The target is a C-type lectin domain-containing protein from Patiria miniata.

Target sequence: MRFFLKLILISAWLGIIPQSSQVNALCSTPYCPPPWLAFQGHCYQWVDKQMSWMDAERHCQMLSHPGKMVHLASIHSEEEDEFISDYVKEASGNPSNPPGYWMGYNDHQQENTFTWTDGSDSAYDNWQPREPNDSNGEDCVERHQFFNKWNDLDCSNKLTFVCKM

Starting minibinder sequence: MTLEEIAEVYMKHLRNKVAKAERRGGGTPENKKDLQAALDLSEGFLDSVAAEYDPADIEQVKKEMRELIAAN

All structures and changes in binding described here come from computation, not from measurement.

The first variant combines R24K on binder helix 1 with K33R, D34N and A37V on helix 2, and it comes out behind the starting design in the prediction. Originally, R24 hydrogen-bonds to target N133 and the D134 backbone, while the other three residues surround target R130. D34N removes the charge behind a salt bridge to R130, a plausible cost, but the variant cannot be placed reliably on the target and no single mutation can be blamed.

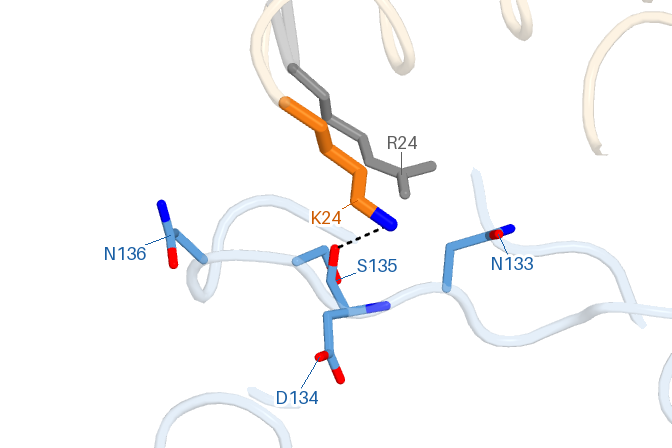
R24K beside target N133, D134, S135 and N136, with the old side chain in gray, the new one in orange and target residues in blue. Dashes in these pictures mark polar contacts in a single prediction; the text goes by what most predictions agree on, which may be fewer bonds.

R23Q, on helix 1, also falls behind the parent (the best design so far) in the prediction. R23 only grazes target N136 and D154, and the variant's binding position is uncertain. A lost attraction to D154 is conceivable, but the contacts do not explain the result.

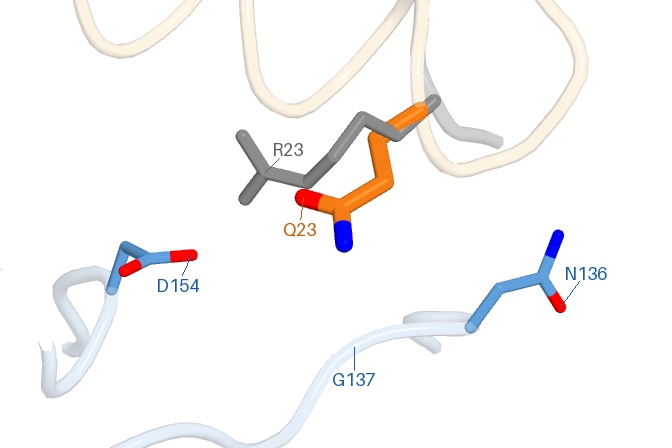
R23Q, with the variant laid onto the parent's pose, near target N136, G137 and D154.

With H13F and R23N on helix 1 and E30Y and F45Y on helix 2, the design is predicted to trail the parent. Phenylalanine cannot make H13's hydrogen bond to target Q128, and tyrosine cannot make E30's salt bridge to target R130. Either loss could matter, as could replacing R23, but there is no dependable model of the new contacts.

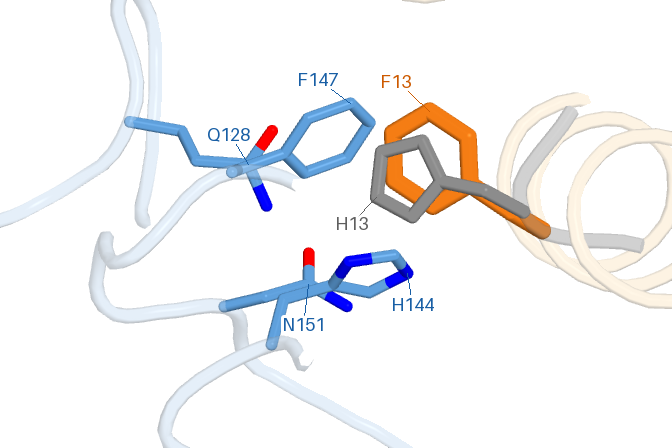
H13F among target Q128, H144, F147 and N151.

R24K, E30D, K33I and D34E together come out behind in the prediction. In the parent, E30 and D34 form salt bridges with target R130, K33 rests against it, and R24 lies along target N133 to S135. Three of the swaps keep their charge but change their reach, so geometry may matter here, although the modelled complex is too uncertain to confirm it.

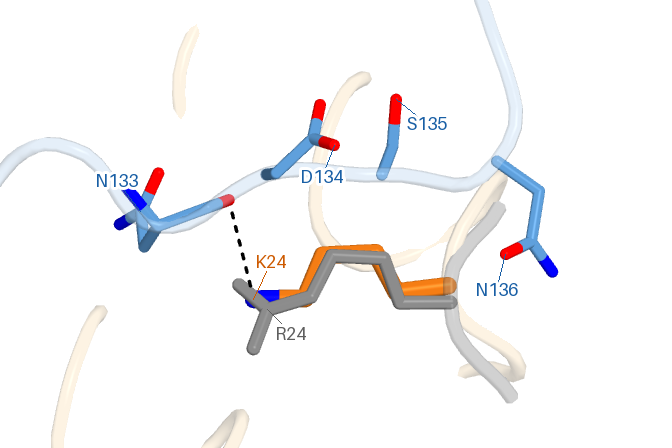
R24K next to the target loop from N133 to N136.

The prediction puts the combination of N16M, K17H, E30D and A37Q behind the parent. On helix 1, N16 touches target L153, while K17 forms salt bridges with target E131 and D152 and a hydrogen bond to N151. E30 and A37 both meet target R130. A shorter, mostly neutral histidine probably suits the acidic patch less well than lysine, but that mutation is not isolated and the variant has no clear docking position.

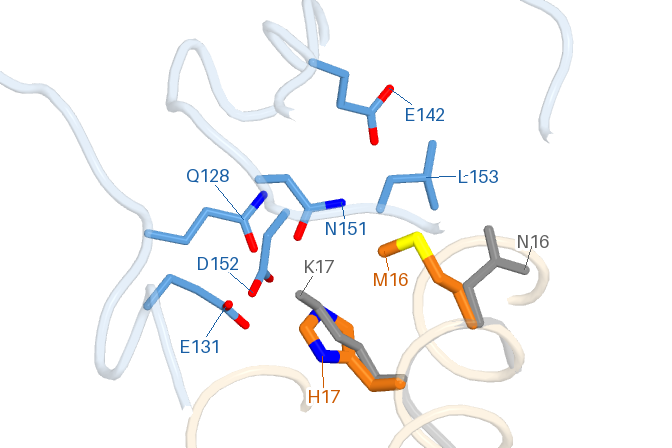
N16M and K17H, laid onto the parent's pose, near target E131, N151, D152 and L153.

Y10L, on helix 1, comes out far ahead in the prediction and becomes the new parent. Both tyrosine and leucine pack against target F146 and F147, so the smaller, wholly nonpolar side chain may simply fit this aromatic pair better. Elsewhere, binder K17 gains a hydrogen bond to the backbone of target D152 and binder H13 loses its bond to target Q128, suggesting that the helix settles a little differently.

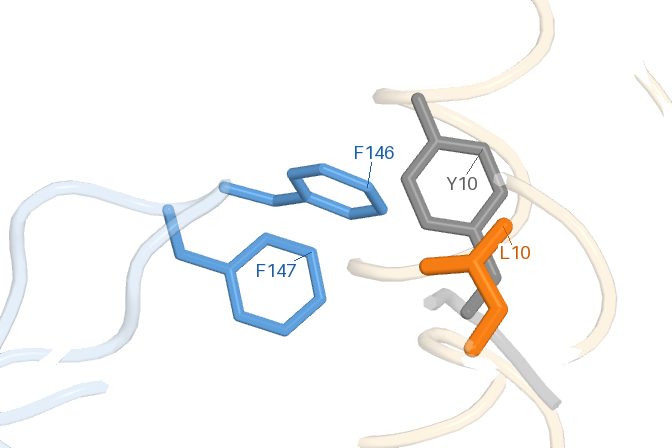
Y10L against target F146 and F147.

F45Y, on helix 2, finishes about level with the new parent in the prediction and is not kept. Tyrosine lies against target F146 and F147 as phenylalanine does, and binder R24 picks up a contact with target S135. The ring appears to do the work, with the hydroxyl adding little.

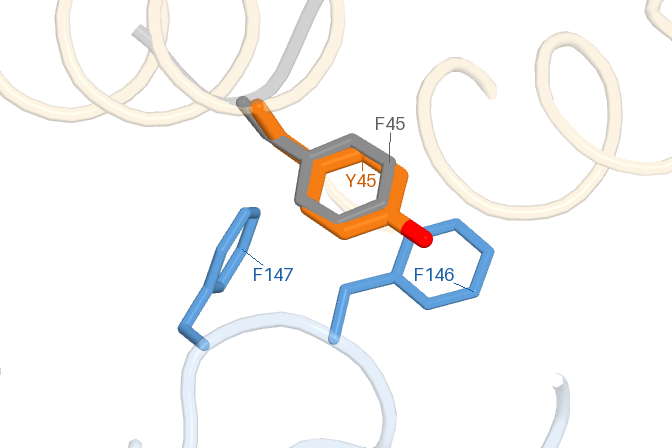
F45Y beside target F146 and F147.

At the binder's N-terminus, M1Q leaves predicted binding about where it was, and the parent stays. Methionine touches target N97 and F146, whereas glutamine gives up F146 and adds a hydrogen bond to N97. The polar gain may roughly offset the nonpolar loss.

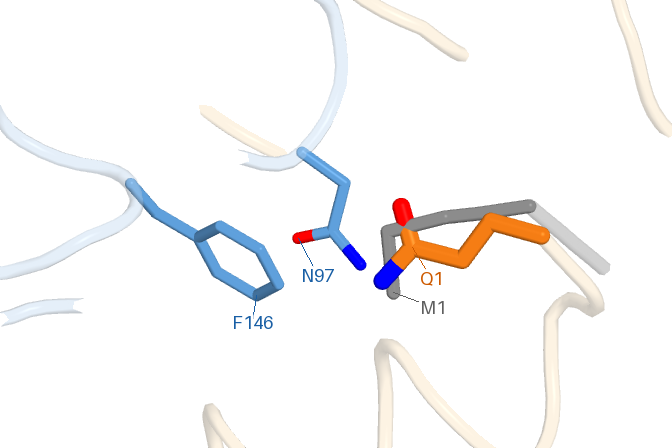
M1Q near target N97 and F146.

N72Q, at the C-terminus, comes out neither ahead nor behind in the prediction and is set aside. Neither amide side chain makes a lasting contact with the target, which fits a position outside the interface.

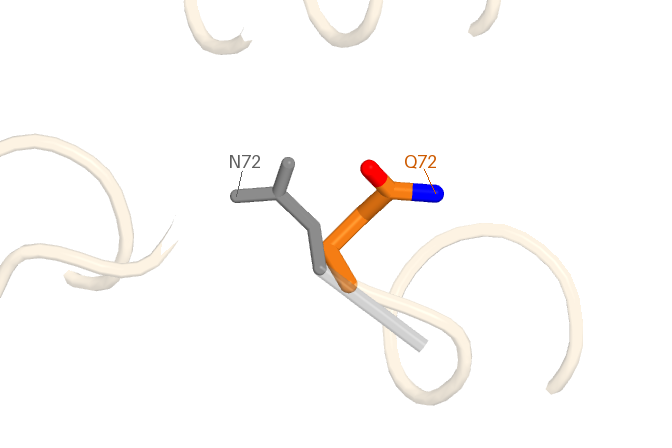
N72Q, with no target residue close enough to be drawn.

The helix 1 mutation V9I roughly ties with the parent in the prediction, so valine stays. Both side chains sit against target Q145 and F146, and no other contact changes. Isoleucine's extra carbon apparently finds little more to cover.

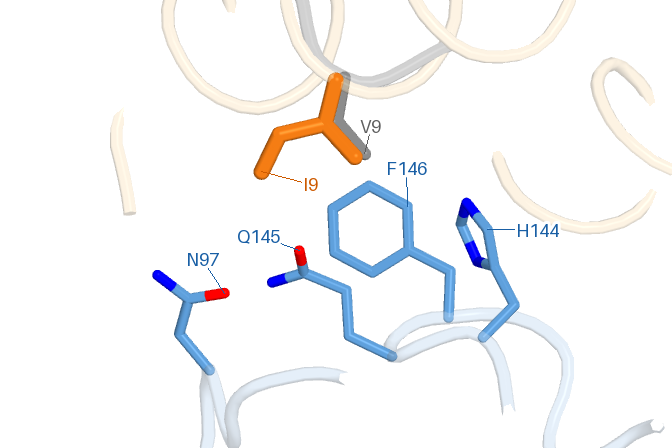
V9I alongside target N97, H144, Q145 and F146.

A variant carrying K20A, R24Q, E30V and A37I lands behind the parent in the prediction. Alanine loses K20's salt bridges to target E131 and D152 and its hydrogen bond to N133, while valine reduces E30's salt bridge with target R130 to a glancing touch. Q24 bonds to the backbone of target S135 and I37 still meets R130, but binder K33 now brings its positive charge close to that arginine. Poorer charge pairing is a likely cause, though the four effects cannot be separated.

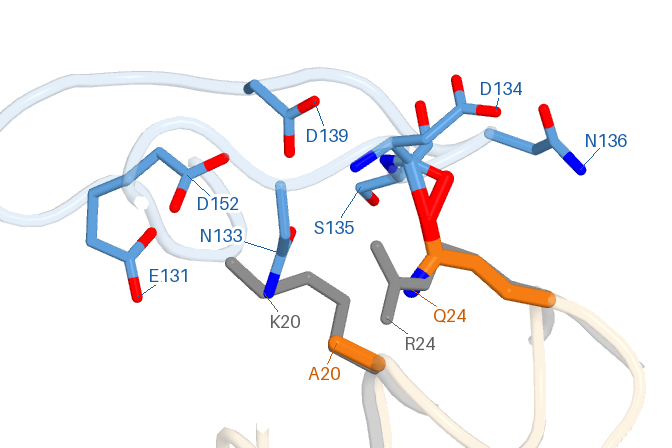
R24Q and K20A near target E131, N133, D134, S135 and D152.

K33L, on helix 2, makes no appreciable difference to the prediction, and the parent is unchanged. Leucine rests on target R130 as lysine does, suggesting that this contact needs only a hydrocarbon surface. Binder K20 also loses its salt bridge to target E131, which might cancel any benefit of removing a positive charge near R130.

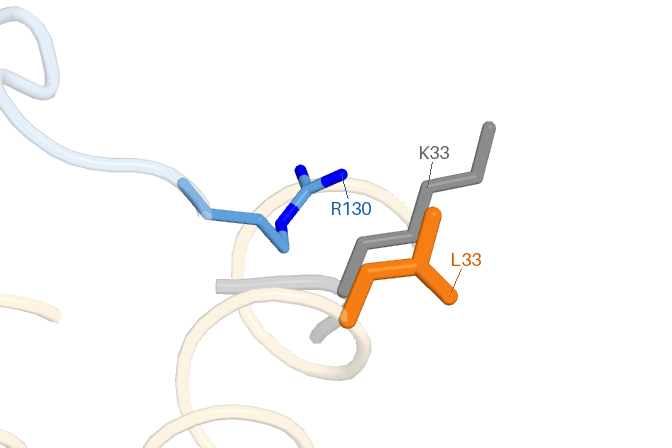
K33L against target R130.

With R24G on helix 1, the design stays about even in the prediction, and the mutation is not carried forward. Glycine gives up arginine's packing against target N133 and D134, while binder K20 gains packing against target D152. The arginine's contacts therefore seem dispensable in this parent.

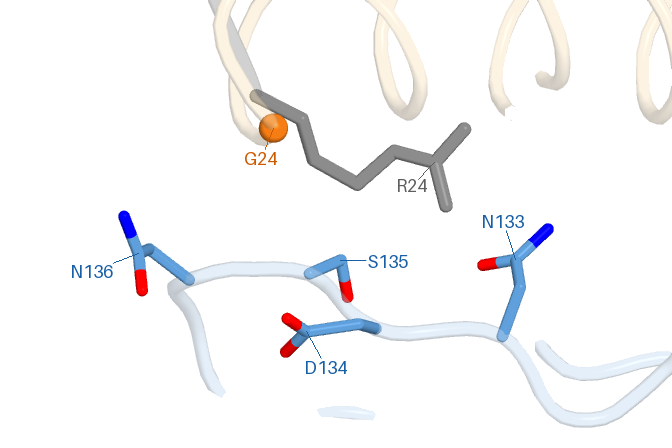
R24G beside target N133, D134, S135 and N136.

L41F, on helix 2, comes out far behind in the prediction. Leucine sits against target Q128 and F147, and phenylalanine extends to P129 and K149 as well. Binder H13 regains its hydrogen bond to Q128, but V9 leaves target Q145 and K17 loses its bond to the target D152 backbone. The larger ring may be nudging helix 1 out of position, so touching more of the target need not mean fitting it better.

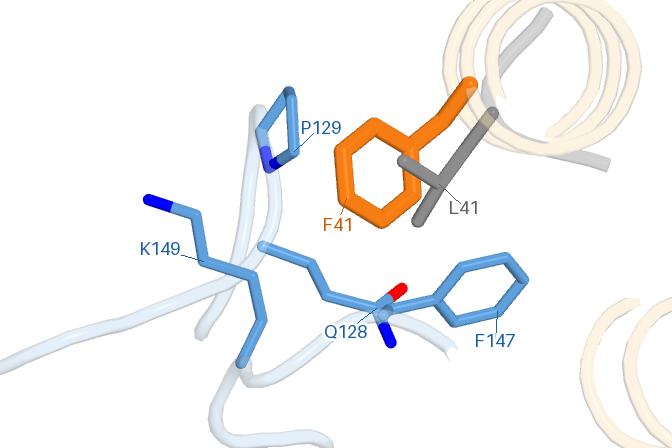
L41F among target Q128, P129, F147 and K149.

Combining M1Q, I6L, E30D and K33L moves the design ahead in the prediction, and all four join Y10L in the parent. Q1 touches target S96 and N97 instead of N97 and F146, while L6 on helix 1 keeps F146 and adds N97. On helix 2, L33 still lies against target R130, and D30 keeps the salt bridge to it while adding a hydrogen bond through its own backbone. M1Q and K33L are each neutral alone, so the gain may come from I6L, E30D or the combination. E30D also appears in two variants that fall behind, so it guarantees nothing by itself.

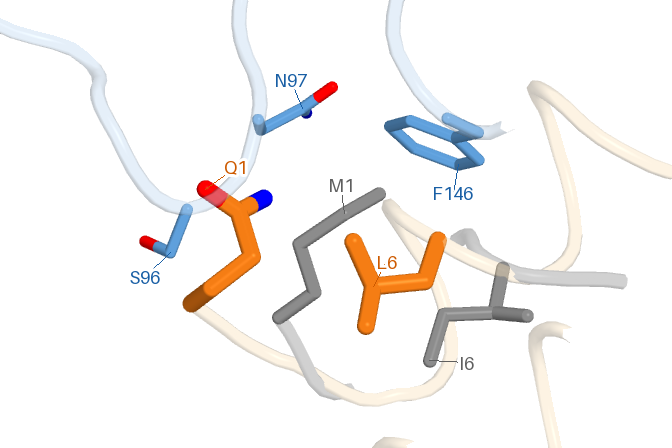
M1Q and I6L near target S96, N97 and F146.

Against this parent, R24L drops behind in the prediction. Arginine packs against target N133 and hydrogen-bonds to its backbone, whereas leucine touches S135 instead. Since glycine is tolerated in the previous parent, losing arginine may not be the whole explanation. A bulky nonpolar group beside this polar loop could carry its own cost.

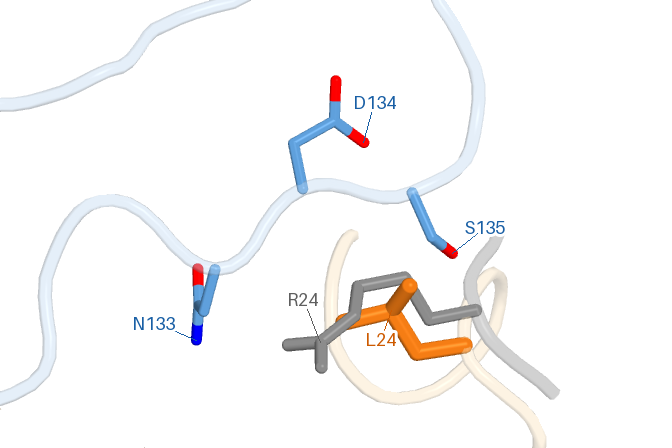
R24L next to target N133, D134 and S135.

E5Y, early in helix 1, is predicted to come out behind the parent. Glutamate only brushes target N97, while tyrosine packs against it and hydrogen-bonds to target Q145. Binder L6 loses its own contact with N97, so the ring may displace a useful neighbour. Binder V9 and R24 both gain contacts, however, and the reason for the setback is unclear.

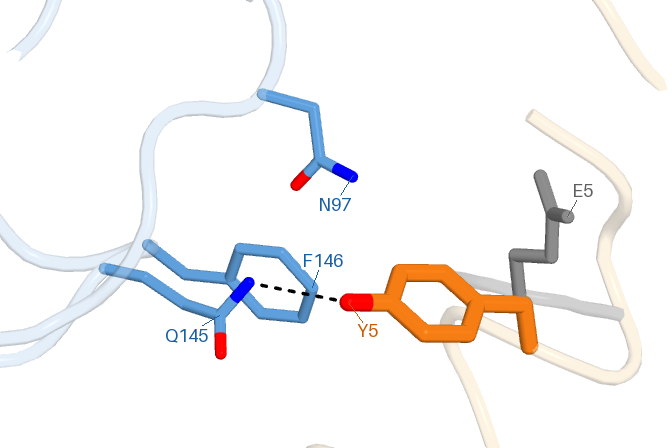
E5Y near target N97, Q145 and F146.

F45I, on helix 2, leaves the design far behind in the prediction. Isoleucine still reaches target F146 and F147, but binder L10 loses F146 and L6 loses target N97. New contacts from V9 to target Q145 and from K17 to target Q128 evidently do not compensate. Given that tyrosine is tolerated here, an aromatic ring probably supports the surrounding hydrophobic cluster in a way that a smaller, branched side chain cannot.

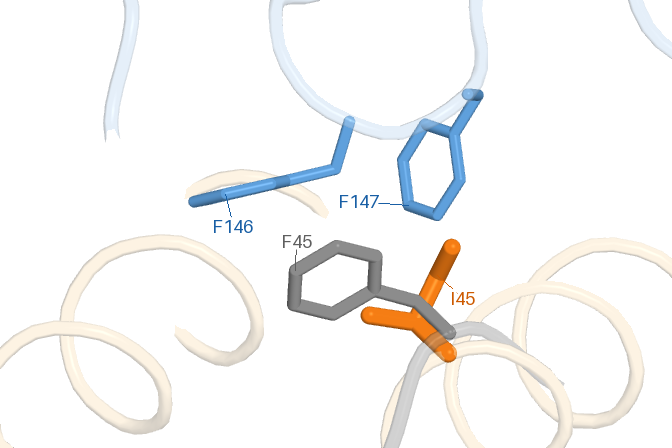
F45I against target F146 and F147.

The best design overall carries M1Q, I6L, Y10L, E30D and K33L. It comes out far ahead of the starting design in the prediction, and its interface is modelled with confidence.

Final sequence: QTLEELAEVLMKHLRNKVAKAERRGGGTPDNKLDLQAALDLSEGFLDSVAAEYDPADIEQVKKEMRELIAAN

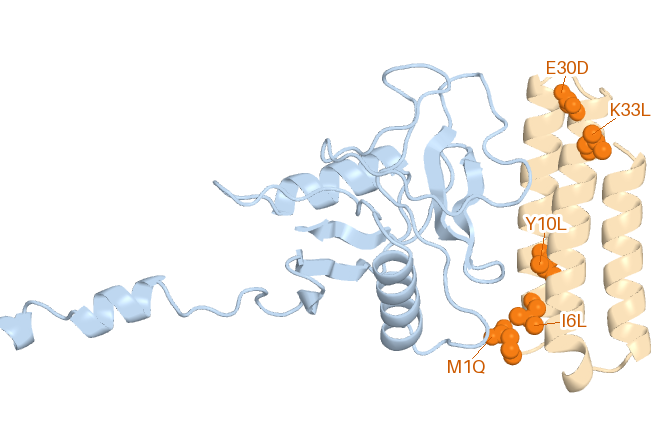
The whole final complex, with the target in pale blue, the binder in pale orange and the side chains that differ from the start as orange spheres.

The predictions favor a binder that covers target F146 and F147 with closely fitted side chains, here L6, V9, L10, H13, L41 and F45. Size and shape have the largest effects in this cluster: leucine is preferred to tyrosine at binder position 10 and to phenylalanine at 41, while 45 does best with an aromatic ring, either phenylalanine or tyrosine. Position 9 accepts valine or isoleucine.

Next to this cluster, the predictions favor complementary charges. Binder K17 and K20 face the acidic patch of target E131 and D152, and acidic residues at binder positions 30 and 34 pair with target R130, flanked by L33 and A37. Support for these charges is less direct, because they are only ever changed alongside other residues. The single changes to avoid, going by the predictions, are phenylalanine at binder position 41, isoleucine at 45, leucine at 24, tyrosine at 5 and, at least in the starting design, glutamine at 23.